# A minibinder interface on the AF-9 homolog of Hamiltosporidium

## The starting design

The starting design is a 65-residue minibinder modelled against Protein AF-9 homolog from Hamiltosporidium, possibly a single domain of it. All structures and outcomes here are computed, and none comes from an assay.

Target sequence: MKRVENVNLTRKITIVSSSIPLTPEEQLENTPATHKWTIYIKSPTDTPLDYISTVTYKLHDTFITPLVETKYPFVLTETGWGEFNINVRISFIDINEKPISLNHFLRLYNENGESGCTNETHDEIIFRSPCNDLYRSLMENDIKEDNLTEKEEEEGYNIDNAIEYMLKQFE

Starting binder sequence: MRETETARERKAYLRARKRIFLSMVRRLTGDEELVREFESMDFSGREFLEAFPRLKEKVEEKKRQ

The binder's short N-terminal strand pairs with the target strand running from D123 to R128. Binder helices 1 and 3 close around the target's C-terminal helix, with F21, M24 and L28 on the nonpolar face formed by target I163, M166 and F170. Below, residues numbered up to 65 are the binder's and higher numbers are the target's. Each step modifies the reference, meaning the best design so far.

## Helix 1 and the N-terminal strand

If F21→W + M24→K is introduced, predicted binding weakens sharply. Of the contacts F21 makes with A162, I163 and M166, W21 keeps only M166. K24 retains F170 but leaves M166 and L167. A larger ring and a charged side chain may both suit this nonpolar face poorly.

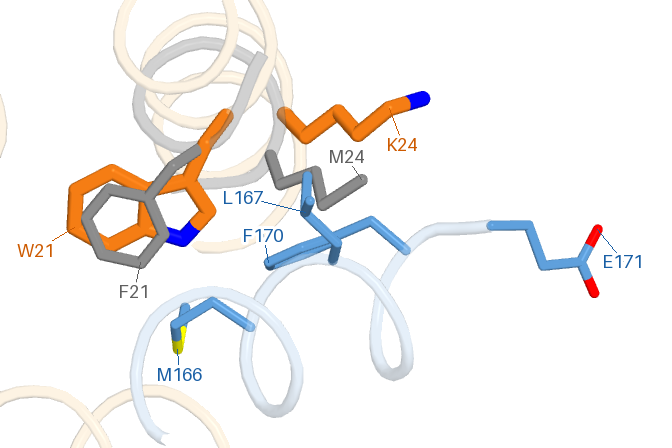
F21→W + M24→K near target M166, L167 and F170, with the old binder laid onto the new pose, old side chains gray, new ones orange and target residues blue. Each close-up shows one of several predicted models, with close polar atoms joined by dashes; some don't hold up in repeat predictions, and the text doesn't count them.

With T6→K + K63→S in place, the binder is predicted to bind far worse. In the reference, T6 on the strand rests against L102 and D123, and K63 in helix 3 hydrogen-bonds to Q169. The variant cannot be placed reliably on the target, so its contacts offer no explanation.

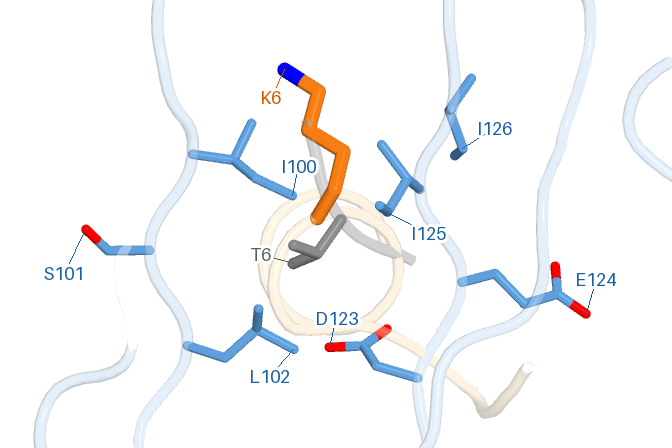
T6→K near target L102 and D123, with the variant laid onto the earlier design's pose.

Carrying T4→I + R8→S + K18→R, the binder is predicted to bind better and becomes the reference. I4 gives up a hydrogen bond to E97 but offers a more hydrophobic surface to F92, I100 and F127. In helix 1, S8 trades a salt bridge with D123 for a hydrogen bond. R18 forms a salt bridge with E155 and lies against I159, which K18 only grazes. No single substitution can be credited.

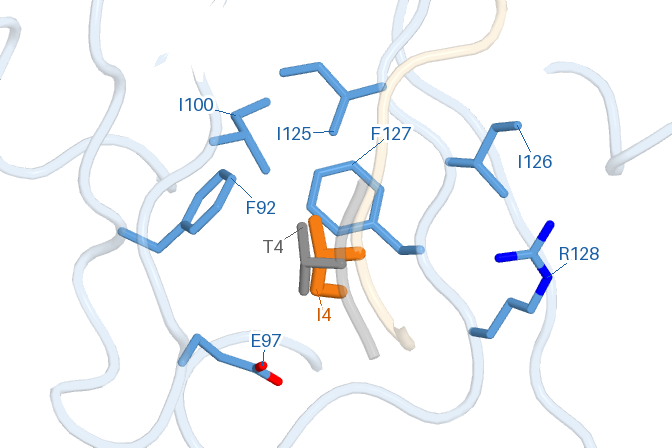
T4→I among target F92, E97, I100 and F127.

## The helical faces and the strand pairing

With R18→Y + L28→D + F48→Q, the modelled binder holds the target far less firmly. Y18 moves to I163 and lacks the E155 salt bridge. D28 keeps F170 but loses M166 and Q169, while Q48 in helix 3 no longer rests on N158. Replacing two hydrophobic side chains with polar ones probably loosens the grip on the target helix.

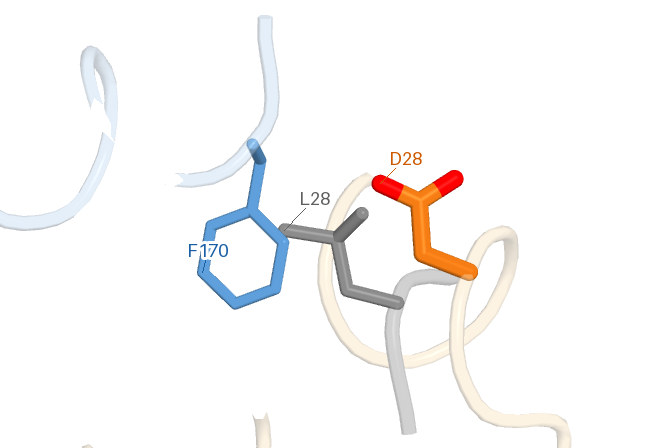
L28→D beside target F170, with the old binder laid onto the new pose.

The variant F52→Y + K56→D falls far below the reference in predicted binding. In helix 3, Y52 keeps A162 and Y165 and adds N161, whereas the short D56 scarcely reaches Y165, against which K56 lies. Lost packing, or added negative charge near an acidic helix, may contribute.

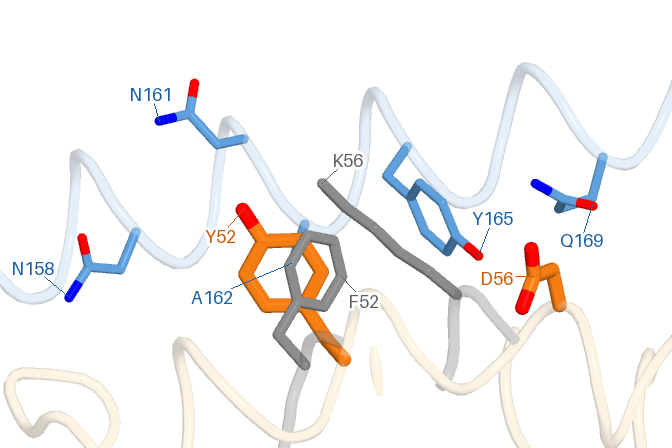
F52→Y + K56→D near target N161, A162 and Y165.

If E5→P + F21→M is introduced, binding is expected to weaken greatly. Proline has no backbone NH to donate, and P5 loses both the strand pairing with I126 and the salt bridge with R128. M21 keeps A162, I163 and M166 but not I159, which F21 reaches in this reference. Either change could be costly.

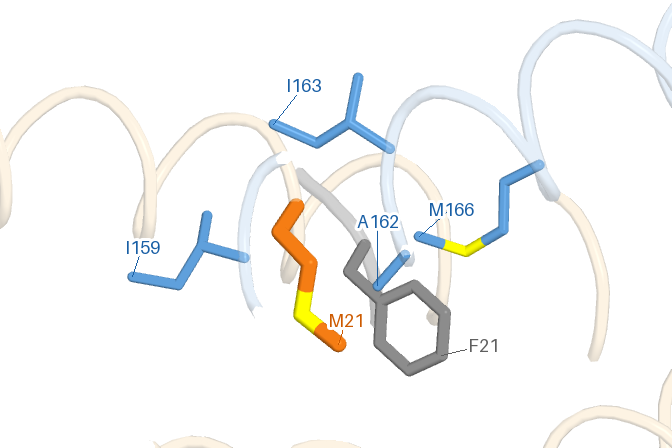
F21→M against target I159, A162, I163 and M166.

## Around the junction of strand and helix

With R10→N + M24→V in place, the binder is predicted to bind worse. N10, early in helix 1, removes a positive charge from beside R128 and hydrogen-bonds to R128 and E152. The shorter V24, however, loses I163 and L167, which may outweigh any benefit at position 10.

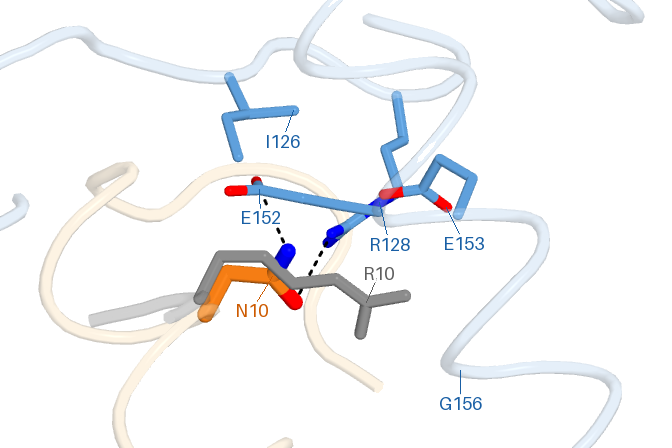
R10→N near target I126, R128 and E152.

Carrying T6→I + R17→M + R18→K, the binder is predicted to bind much like the reference, which stays in place. I6 shifts from L102 to I100 and D123. M17 and K18 make little target contact and lose the salt bridges with D160 and E155. Those bridges appear dispensable here, although new packing by A7 and L14 could mask a cost.

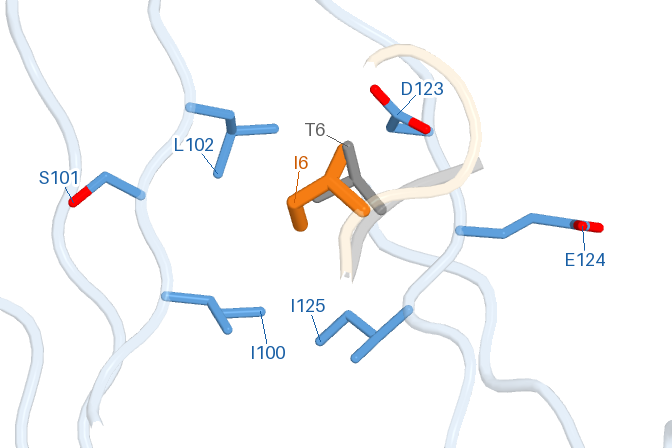
T6→I near target I100, L102 and D123.

With T6→K + S44→N, the binder's predicted hold is far weaker. K6 still touches L102 and adds a hydrogen bond to the S101 backbone. N44, in a loop, keeps the same partners as S44, though nearby D42 loses its salt bridge with K151. The contacts explain little, but both variants with K6 fare badly, suggesting that lysine suits this site poorly.

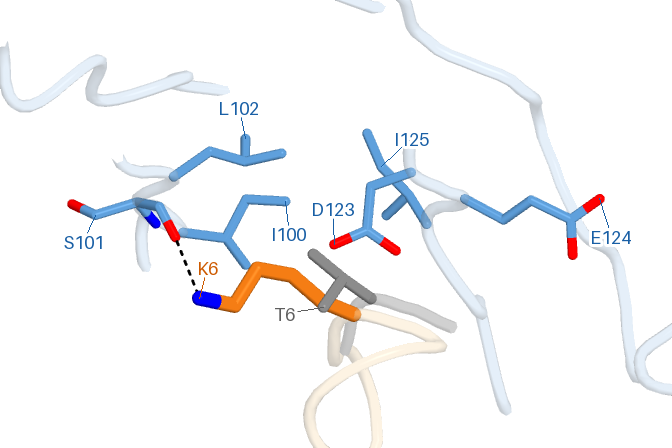
T6→K beside target S101 and L102.

The set E5→F + I20→V + F21→Y is computed to underperform the reference by a wide margin. F5 preserves the strand pairing but replaces the R128 salt bridge with packing. V20 still meets I163, while Y21 loses I159. Tyrosine's hydroxyl may fit this nonpolar site poorly, but its effect cannot be separated from the others.

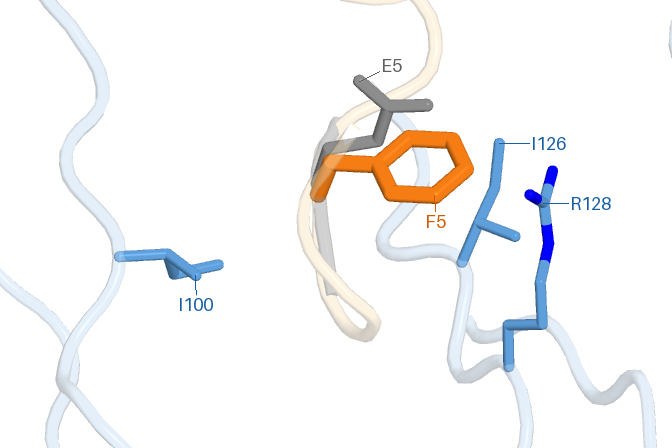
E5→F beside target I126 and R128.

## Along helix 1 and its flanking segments

If R27→W + L28→S is introduced, predicted binding weakens. W27 does not settle on F170 as R27 does, and the small S28 only brushes M166 and F170. This end of helix 1 probably leaves the target's nonpolar patch less well covered.

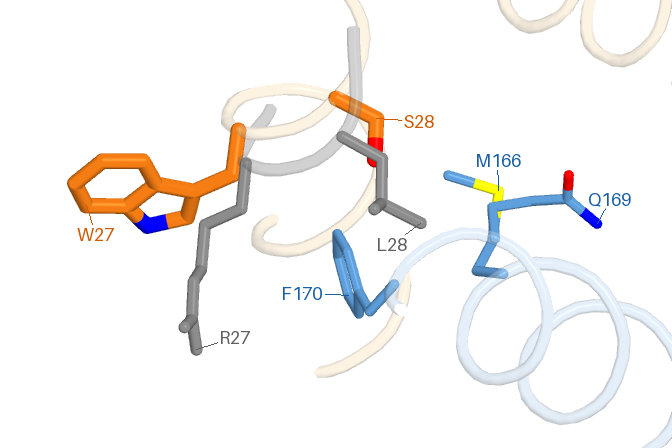
R27→W + L28→S near target M166, Q169 and F170.

With R2→I + R17→V in place, the binder's computed binding is weaker. I2, in the N-terminal loop, loses the backbone hydrogen bond to R128. V17 keeps I159 and I163 but cannot form the D160 salt bridge. The earlier M17 variant also lacks that bridge without a net penalty, so position 2 or valine's low helix propensity may matter more.

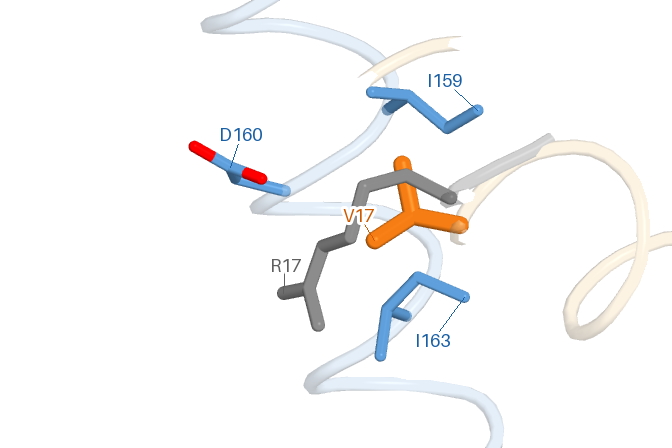
R17→V near target I159, D160 and I163.

Carrying E5→N + L28→N, the binder is expected to bind worse than the reference. N5 maintains the backbone pairing with I126 but loses its packing there and the R128 salt bridge. N28 keeps M166 and F170 but not Q169, and places a polar amide on a nonpolar patch. Both changes are plausible causes.

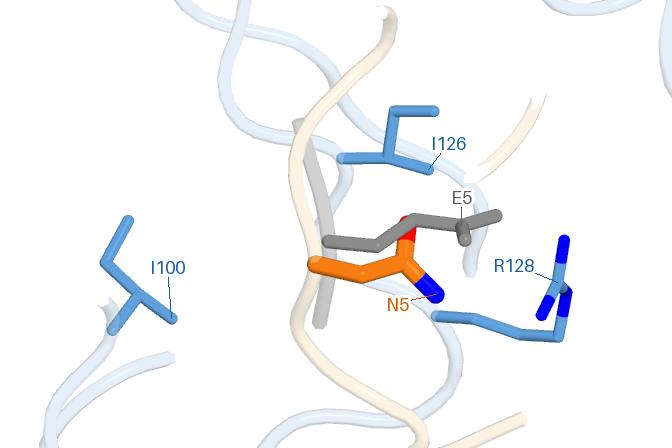
E5→N near target I126 and R128.

With R10→K + F43→S, the modelled binder holds the target much less firmly. K10 forms a salt bridge with E153 but still places a positive charge near R128. In the loop, S43 keeps the partners of F43: E155, N158 and I159. These contacts do not explain so large a drop, though losing the ring may remove packing that supports the interface.

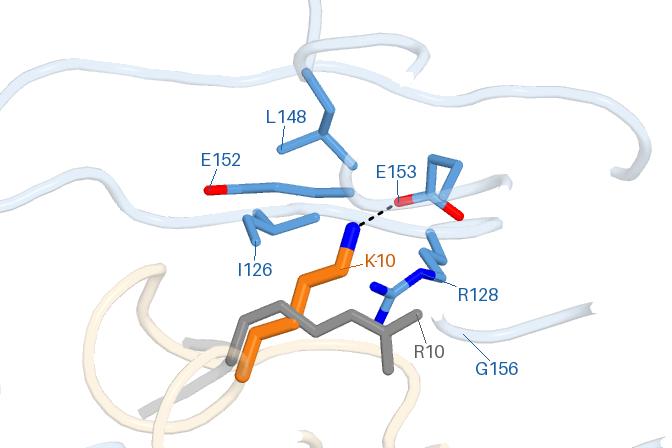
R10→K near target I126, R128, E152 and E153.

The variant R10→F + M24→L outperforms the reference in predicted binding and replaces it. F10 gives up a hydrogen bond to the E152 backbone, but removes the like-charge pairing with R128 and lays its ring against I126, E152 and E153. L24 loses I163 yet keeps M166, L167 and F170, whereas lysine and valine both lose L167. The gain belongs to the pair.

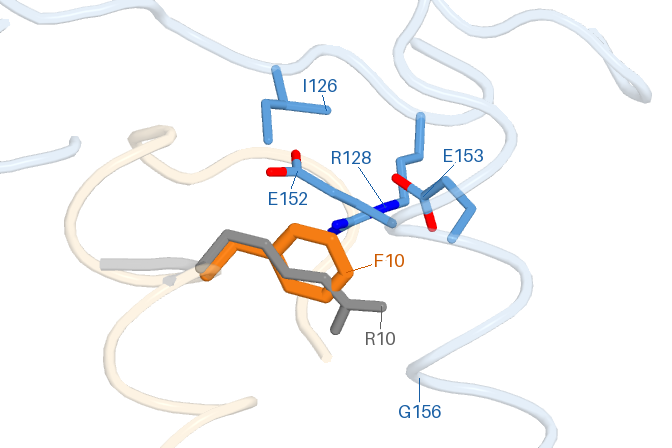
R10→F among target I126, R128, E152 and E153.

## The N terminus and helix 3

If R2→P + E9→Q + V59→I is introduced, predicted binding stays about the same, and the reference is retained. P2 preserves the backbone hydrogen bond to R128. Q9 in helix 1 hydrogen-bonds to the backbone of S101, which E9 hardly reaches. I59 meets M166 and Q169 just as valine does.

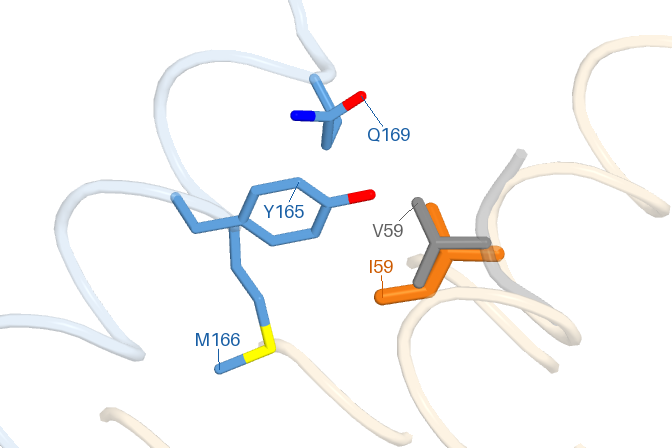
V59→I near target Y165, M166 and Q169.

With only R2→P + V59→I in place, the binder is expected to bind about as well as the reference, which again stands. Both positions keep their partners. Comparison with the previous step suggests that E9→Q and its hydrogen bond add little.

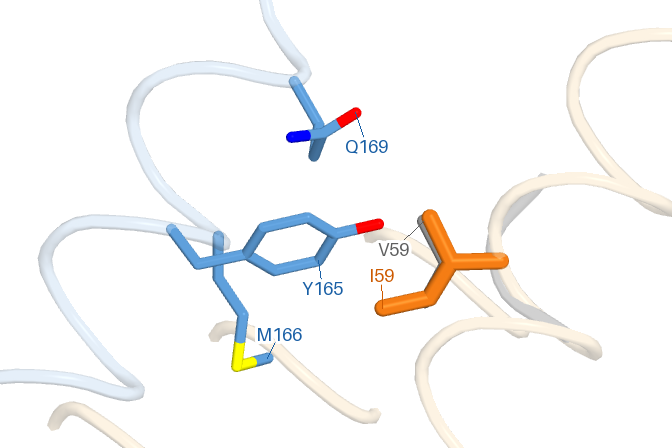
V59→I beside target Y165, M166 and Q169.

## What the target favors

The best design carries T4→I + R8→S + R10→F + K18→R + M24→L. It is predicted to bind far better than the starting design, and its interface is modelled with confidence.

Final binder sequence: MREIETASEFKAYLRARRRIFLSLVRRLTGDEELVREFESMDFSGREFLEAFPRLKEKVEEKKRQ

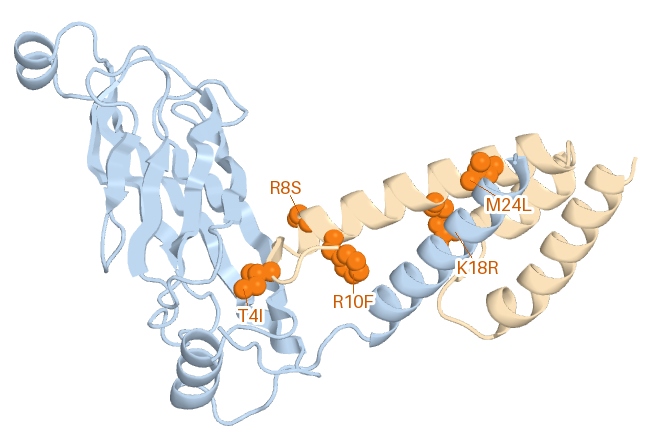
The final complex, with the target pale blue, the binder pale orange and side chains that differ from the start as orange spheres.

Because every step combines substitutions, preferences at single positions are inferences. Along the target strand, the predictions favor intact backbone pairing through binder residues 3, 5 and 7, and a glutamate at 5 opposite R128. They also favor isoleucine at 4 against F92 and F127, serine at 8 beside D123, and phenylalanine at 10 over I126. Threonine or isoleucine appears acceptable at 6.

On the target helix, the predictions favor hydrophobic cover of I159, I163, M166, L167 and F170 by F21, L24 and L28. They also favor keeping F43, F48, F52 and K56 alongside. The salt bridges from R17 and R18 seem less important, and proline at 2 and isoleucine at 59 are tolerated together.

The predictions argue against proline or loss of the negative charge at 5, lysine at 6 or 24, and polar side chains at 28, 43 or 48. Even similar replacements for F21, whether tryptophan, tyrosine or methionine, occur only in designs predicted to bind far worse.